User: The target is an RND transporter from Pseudomonadota, possibly just one domain: MKKLLIAGLLGSCLSLSAHASDEHAGHHGAVQTEASMSQGEVRKVDMASGKVTLRHGPIANLGMPPMTMVFTAKDKSQLEGLAVGDKVQFAADKEGSQYVVTELKAAD

The starting design is an 83-residue minibinder: SAELTFDEIMDVTEDVMEEFVDELSSAELFEIDREFRRLVRRRGLEAALAEMFRRAGRKSAAWVRFFERLERRLREKARRKAQ

The predicted pose of the binder on its target:
Amino acid sequence: MKKLLIAGLLGSCLSLSAHASDEHAGHHGAVQTEASMSQGEVRKVDMASGKVTLRHGPIANLGMPPMTMVFTAKDKSQLEGLAVGDKVQFAADKEGSQYVVTELKAAD
Amino acid sequence: SAELTFDEIMDVTEDVMEEFVDELSSAELFEIDREFRRLVRRRGLEAALAEMFRRAGRKSAAWVRFFERLERRLREKARRKAQ
Repeated sequence: MKKLLIAGLLGSCLSLSAHASDEHAGHHGAVQTEASMSQGEVRKVDMASGKVTLRHGPIANLGMPPMTMVFTAKDKSQLEGLAVGDKVQFAADKEGSQYVVTELKAAD
Repeated sequence: SAELTFDEIMDVTEDVMEEFVDELSSAELFEIDREFRRLVRRRGLEAALAEMFRRAGRKSAAWVRFFERLERRLREKARRKAQ
């Protein structure tokens, strides 16, 4: 395999900056769709503390790469029926010093 | 040691993080992942571990235990890979 050092920097990515300035776009569409929710696998469920450990893909609104982390469920009932190994779709947010799951559902 | 790939290093790191979810907060786990990942990329594994051990001594005993276990697991993986 070859390592290519390409100075293929194109100024055409200027269009990306227009998204943030136009219509408060950082707030709209992507979070509202099921396709924009994050994906993860349940690694541990702690019903007593209302916490779930997820090995998850990227979480765009938090700037998180794929990693394993503990989330607090805003409503403990969201964790009912979850088992280790379950695939889930979820929305996450930072509330104060905690990371929380605001929505969670089975992905099958 | 230097024989592990970045992906192998981070896989082991995530396994150890899962073991520490009751001892470290989510903010601490995120900080550990972000800073260790950055240091491994920029300075390599040994320098990254040395720096994180220095930081851990100023944080908490749980941080020190995390990196002690991580270092042990990484050494074991490197030895098995070298066979």

Where do they meet?

Model: On the target's strands and the loop around P65. In binder helix 1, D11 and D15 form salt bridges with target R55, E18 with R43 and D22 with K44. Binder E14, V21 and helix 2 cover target M64, M67, M69 and V70. Every structure and binding effect here is computed, not measured.

User: Should I expect D to E at position 11, E to R at 18 and L to V at 29 to boost binding? Binder D11 and E18 pair with target R55 and R43, and L29 grazes M67.

Model: No, expect a decline. The variant has no reliable pose. An arginine facing target R43 may repel it, though the three mutations aren't separated.

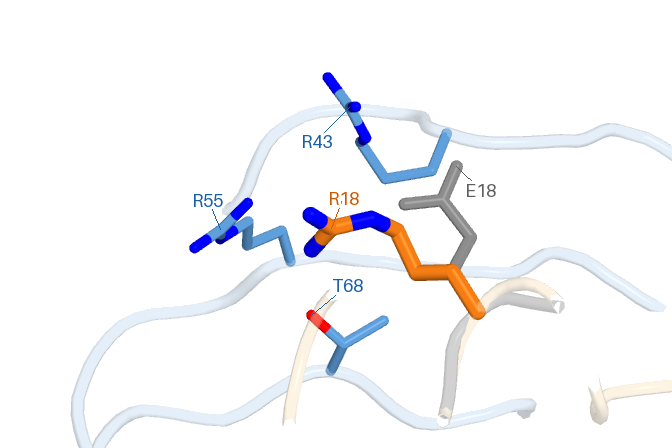
E to R at position 18, overlaid on the earlier pose near target R43, R55 and T68, with old side chains gray, new ones orange and target residues blue. Only one of the repeated predictions is pictured each time, with dashes for its possible hydrogen bonds; the text follows the consensus of the predictions, so the two can differ.

User: In what direction, if any, would V to I at position 21, S to P at 26 and L to I at 29 move binding? Binder V21 rests on target V70, S26 touches M69 and hydrogen-bonds to V70's backbone, and L29 skims M67.

Model: Downward, by prediction, with no trustworthy placement. Proline lacks serine's hydroxyl and backbone NH, so it may forfeit that hydrogen bond.

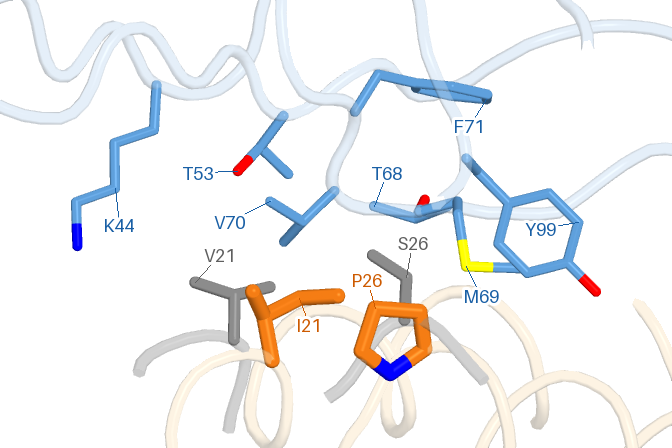
V to I at position 21 and S to P at 26, near target T53, M69 and V70.

User: Tell me whether V to F at position 21, D to E at 22 and S to F at 26 affect binding. Binder V21 and S26 meet target V70, and D22 pairs with K44.

Model: They seem to: predicted binding weakens, and the pose is uncertain. Two bulky rings may crowd a spot suited to smaller residues.

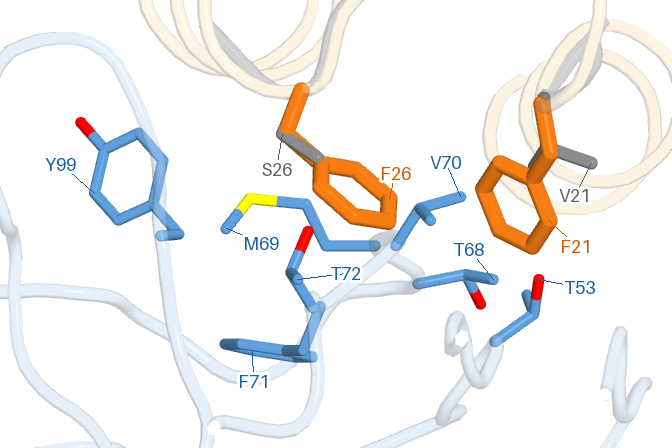
V to F at position 21 and S to F at 26, overlaid on the earlier pose near target M69, V70 and Y99.

User: After D to M at position 33, does binding go down? Binder D33 lies against target M67.

Model: No, predicted binding rises sharply, making this the working design. M33 still touches target M67, but the pose shifts: binder M17 reaches M67, E18 reaches T68 and F30 reaches P65. A nonpolar chain probably suits this greasy surface better than a charge that must shed water to sit there.

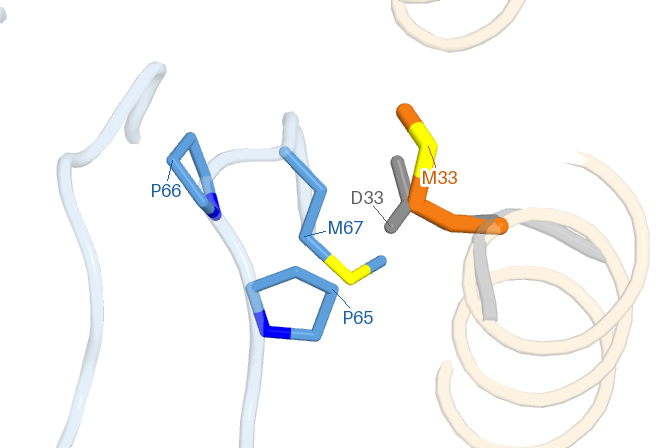
D to M at position 33 near target P65, P66 and M67, with the old binder overlaid on the new pose.

User: Should I expect a boost from E to Y at position 18, F to I at 30 and E to K at 46? Binder E18 contacts target R43 and T68, F30 covers M64, P65 and M67, and E46 has no lasting contact.

Model: No, expect a steep decline, without a dependable pose. Giving up both a salt bridge and a broad ring could explain it.

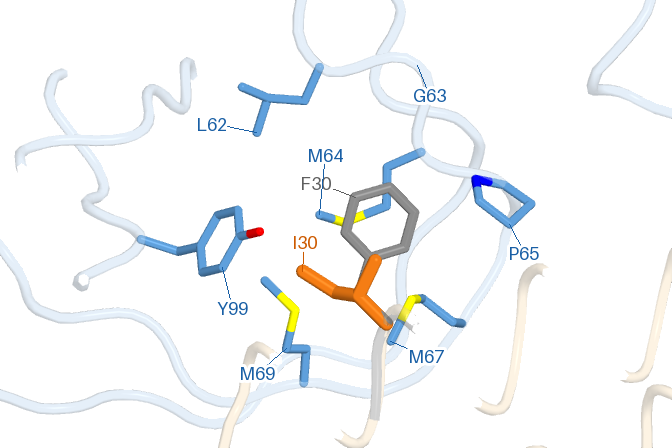
F to I at position 30, overlaid on the earlier pose near target M64, P65 and M67.

User: Which way would E to G at position 3, A to E at 27 and L to A at 29 move binding? Binder E3, in a loop, has no regular contact, A27 brushes target Y99, and L29 brushes M67 and T68.

Model: Upward in the model, so this becomes the working design. E27 forms a salt bridge with target K94 and touches S97, while G3 stays free and A29 grazes M67. The pose shifts, bringing binder V21 onto target T53 and F30 onto G63 but breaking E14's bridge to R55. The new charge pair plausibly helps, though it isn't isolated.

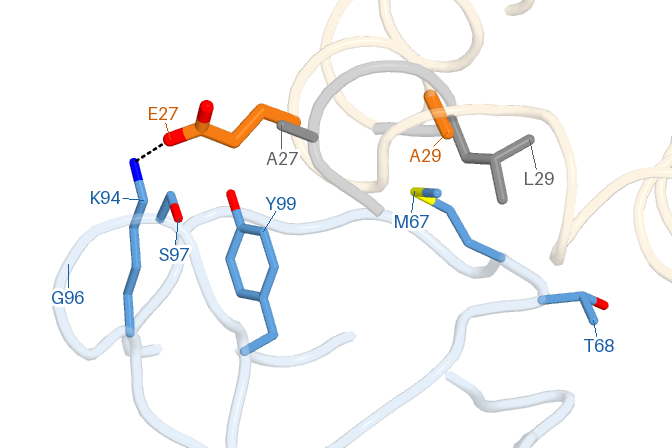
A to E at position 27 and L to A at 29, near target M67, K94, S97 and Y99.

User: Does reverting A to L at position 29 affect binding? Binder A29 only skims target M67.

Model: It seems to: predicted binding weakens. Leucine also just skims M67, but those contacts with target T53 and G63 vanish as binder E14 regains its bridge to R55. Any effect is probably indirect, through how the helices sit.

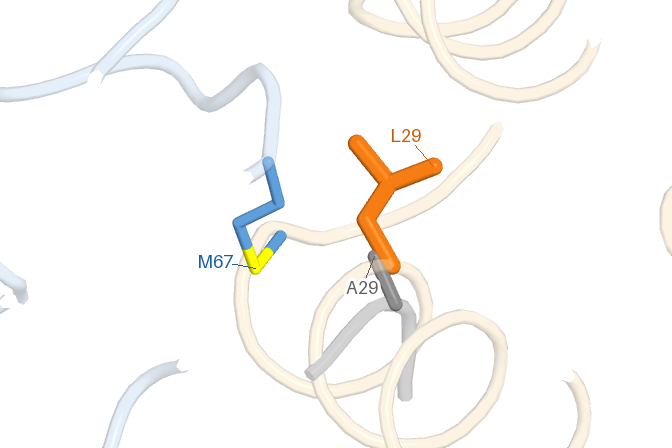
A to L at position 29 beside target M67.

User: Does binding drop after D to N at position 11, E to Q at 14 and F to Y at 30? Binder D11 pairs with target R55, E14 touches R55 and M67 and hydrogen-bonds to T68, and F30 spans G63, M64, P65, M67 and Y99.

Model: Yes, it is predicted to drop. N11 hardly reaches target R55. Q14 hydrogen-bonds to R55 and M67's backbone, and Y30 to the backbone of L62 and G63. These bonds may not repay the lost salt bridge.

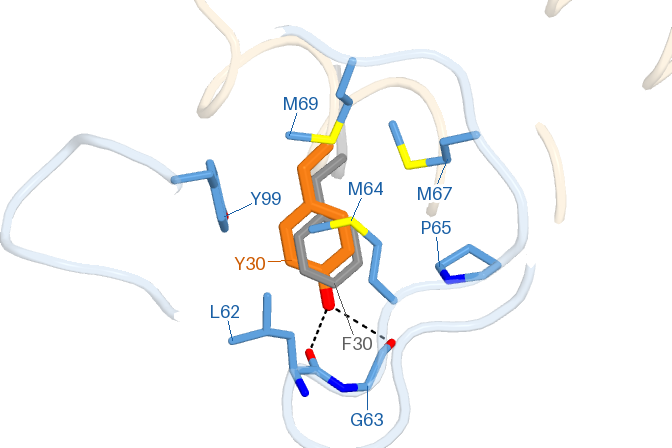
F to Y at position 30 near target L62, G63, M64 and P65.

User: Should I expect E to R at position 14, F to Y at 30 and R to S at 37 to boost binding? Binder E14 and F30 sit as before, and R37 rests on target P65.

Model: No, expect a large decline. In a shifted pose, R14 lies close to target R55, Y30 leaves P65 and S37 has no lasting contact. Repulsion and an uncovered proline are both plausible costs.

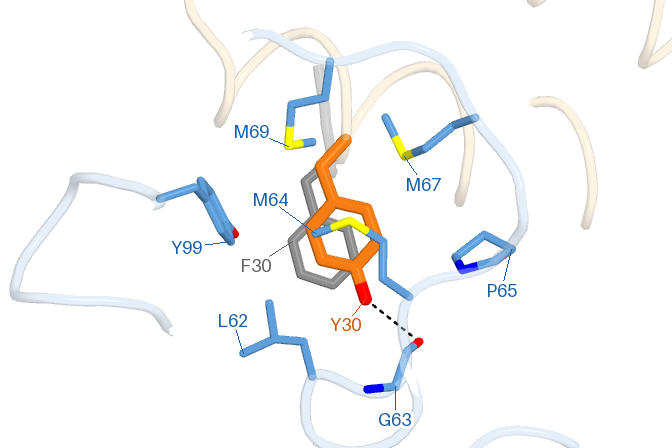
F to Y at position 30 near target G63, M64 and M67, with the old binder overlaid on the new pose.

User: In what direction would E to M at position 14 move binding? Binder E14 touches target R55 and M67 and hydrogen-bonds to T68.

Model: Neither; predicted binding stays put, as does the working design. M14 adds packing on target P66 and keeps a backbone hydrogen bond with T68. The pose shifts, and lost contacts, including binder D11's backbone bond with R55, may cancel the gain.

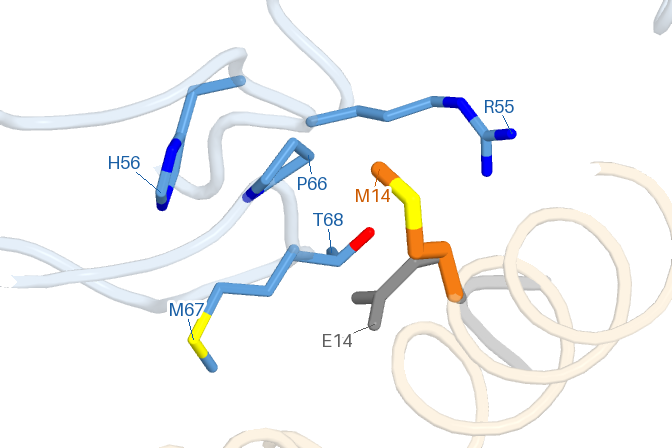
E to M at position 14 near target R55, P66, M67 and T68, with the old binder overlaid on the new pose.

User: Tell me whether E to L at position 18, F to L at 30 and R to K at 37 affect binding. Binder E18 pairs with target R43, and F30 and R37 both touch P65.

Model: They seem to: predicted binding weakens greatly, and no convincing pose emerges. Leucine cannot supply E18's charge and may cover less than F30's ring.

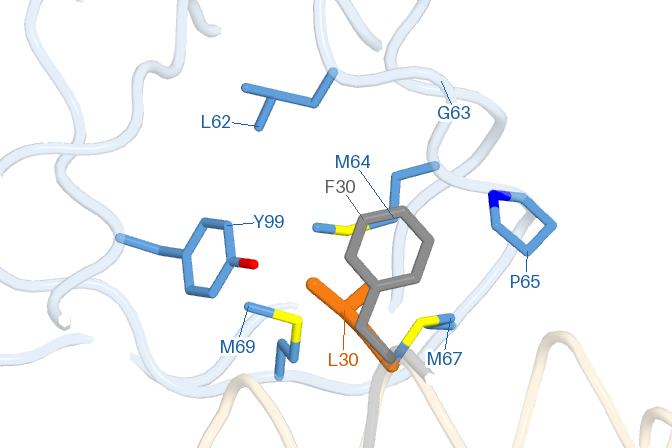
F to L at position 30, overlaid on the earlier pose near target M64, P65 and M67.

User: After E to M at position 14, A to L at 29 and E to Q at 35, does binding go down? Binder E14 meets target R55, M67 and T68, A29 grazes M67, and E35 has no regular contact.

Model: No, it is predicted to rise, and this becomes the working design. M14 lies against target R55, P66 and M67, L29 brushes M67 and T68, and Q35 stays free. Binder M17 regains target M67, and E27 hydrogen-bonds to Y99. Alone, M14 is neutral and L29 unfavorable in the predictions, so Q35 or the combination presumably matters; the contacts don't settle which.

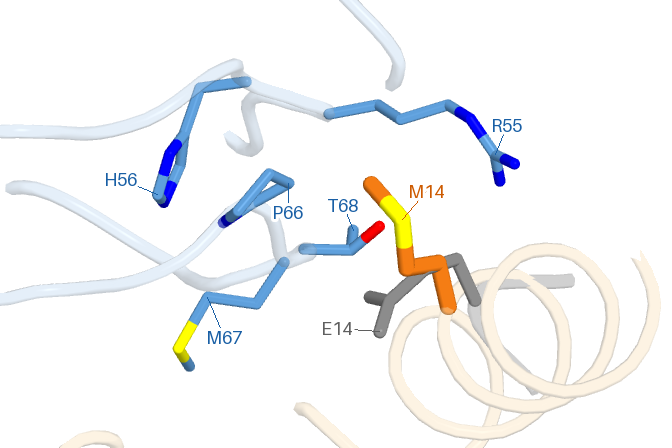
E to M at position 14 near target R55, P66, M67 and T68.

User: Should I expect a boost from E to Q at position 18, D to E at 22 and R to D at 37? Binder E18 pairs with target R43, D22 now just brushes K44, and R37 rests on P65.

Model: No, expect a sharp decline. Q18 hydrogen-bonds to target R43 and E22 forms a salt bridge with K44, but D37 leaves P65 and the shifted pose breaks E27's bond to Y99. The new bridge apparently cannot offset the losses.

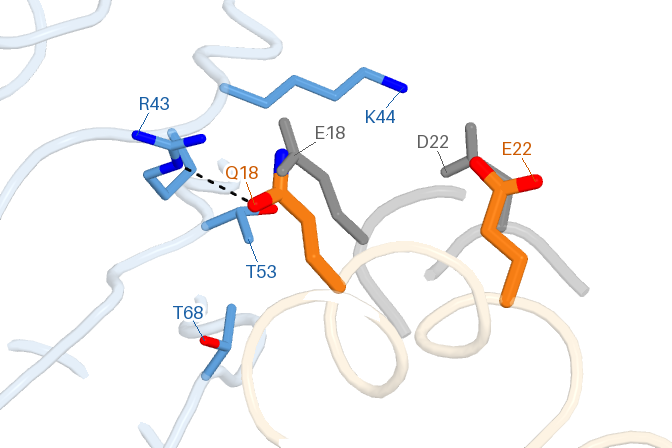
E to Q at position 18 and D to E at 22, near target R43 and K44.

User: Where would D to Y at position 7, M to H at 17 and S to Y at 26 move binding? Binder D7 has no lasting contact, M17 touches target M67, and S26 meets M69, Y99 and V70's backbone.

Model: Far downward, by prediction, with no reliable placement. Tyrosine may be too large for serine's spot, and histidine too polar for target M67.

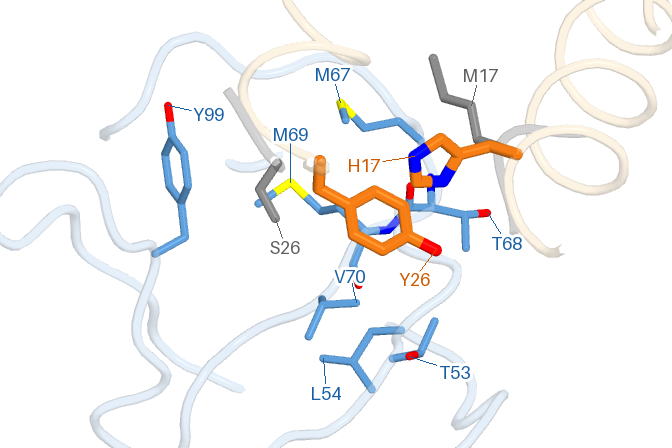
M to H at position 17 and S to Y at 26, overlaid on the earlier pose near target M67, M69, V70 and Y99.

User: Does E to R at position 18 affect binding by itself? Binder E18 pairs with target R43 and touches T68.

Model: It seems to: predicted binding weakens greatly, and the pose is unresolved. This mutation suffices, probably because repulsion replaces attraction to target R43.

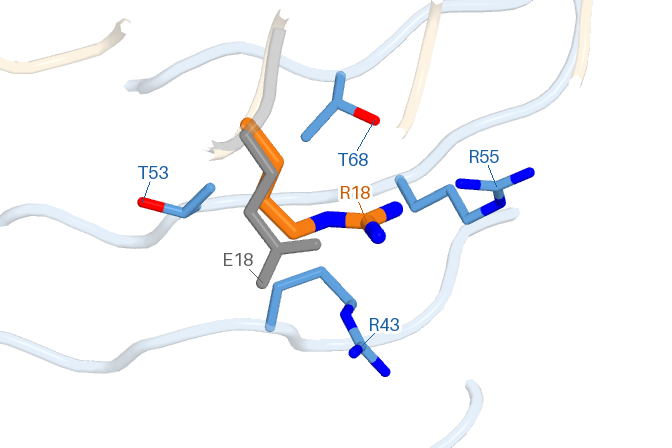
E to R at position 18, overlaid on the earlier pose near target R43, R55 and T68.

User: Does binding fall after D to N at position 11, E to N at 18 and L to K at 29? Binder D11 and E18 pair with target R55 and R43, and L29 skims M67 and T68.

Model: Yes, the predicted fall is steep, with no credible pose. Neutral amides cannot form either salt bridge, a likely cause, though the lysine may contribute.

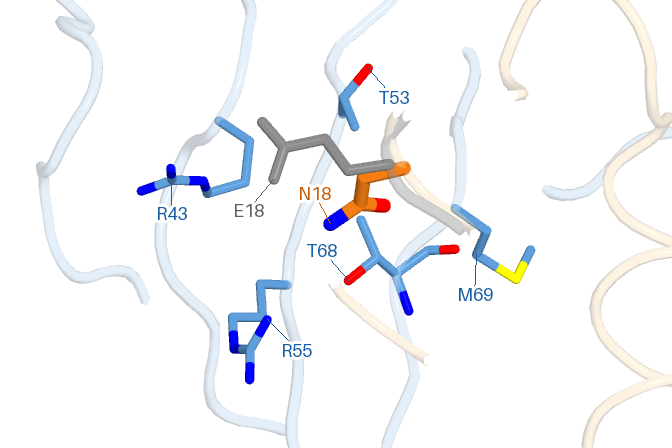
E to N at position 18, overlaid on the earlier pose near target R43, R55 and T68.

User: Should I expect D to S at position 7 to boost binding? Binder D7 has no regular target contact.

Model: No, expect essentially no change, so the working design stands. S7 has no lasting contact either, suggesting this charge matters little.

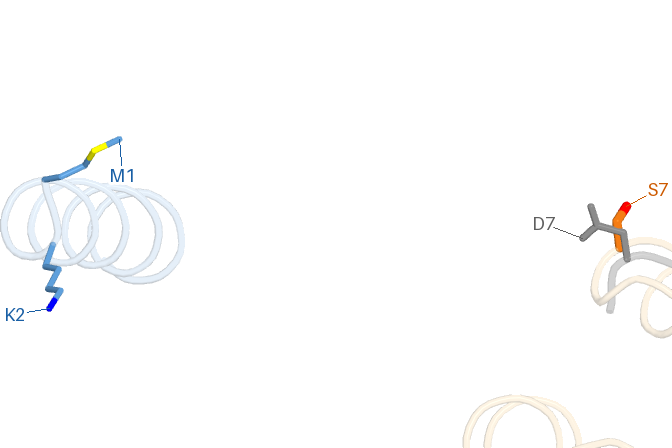
D to S at position 7, shown with target M1 and K2.

User: Which design comes out best, and what does this target want?

Model: The best is the working design: SAGLTFDEIMDVTMDVMEEFVDELSSEELFEIMRQFRRLVRRRGLEAALAEMFRRAGRKSAAWVRFFERLERRLREKARRKAQ

It carries E to G at position 3, E to M at 14, A to E at 27, D to M at 33 and E to Q at 35. Its modelled interface is confident, and it is predicted to bind far better than the start.

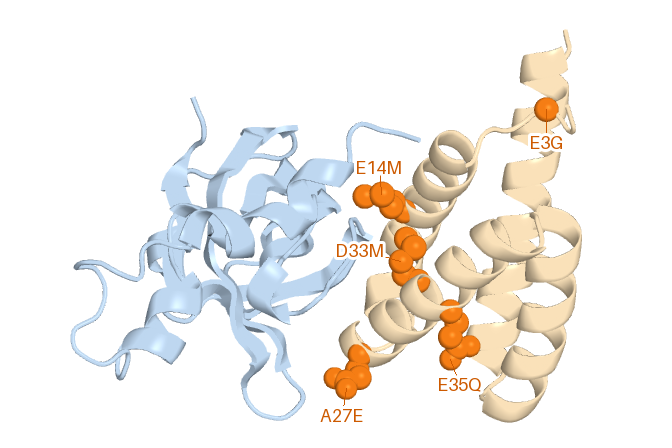
The final complex, with the target pale blue, the binder pale orange and side chains that differ from the start as orange spheres.

The predictions favor a nonpolar center edged with acids. Binder M17, F30 and M33 cover the target's M64, P65 and M67, with methionine at 33 the clearest single gain. Binder V21 rests on target V70 and R37 on P65, while M14 fits but brings no gain alone. A small serine at 26 hydrogen-bonds to target V70's backbone. Around these, binder D11 and D15 pair with target R55, E18 with R43 and E27 with K94.

The predictions disfavor aspartate at 33 and positive charge facing the target's arginines, especially at 18. They also lean against neutralizing binder D11 or E18, putting proline or an aromatic ring at 26, and replacing F30 or R37, though that evidence comes only from combined mutations.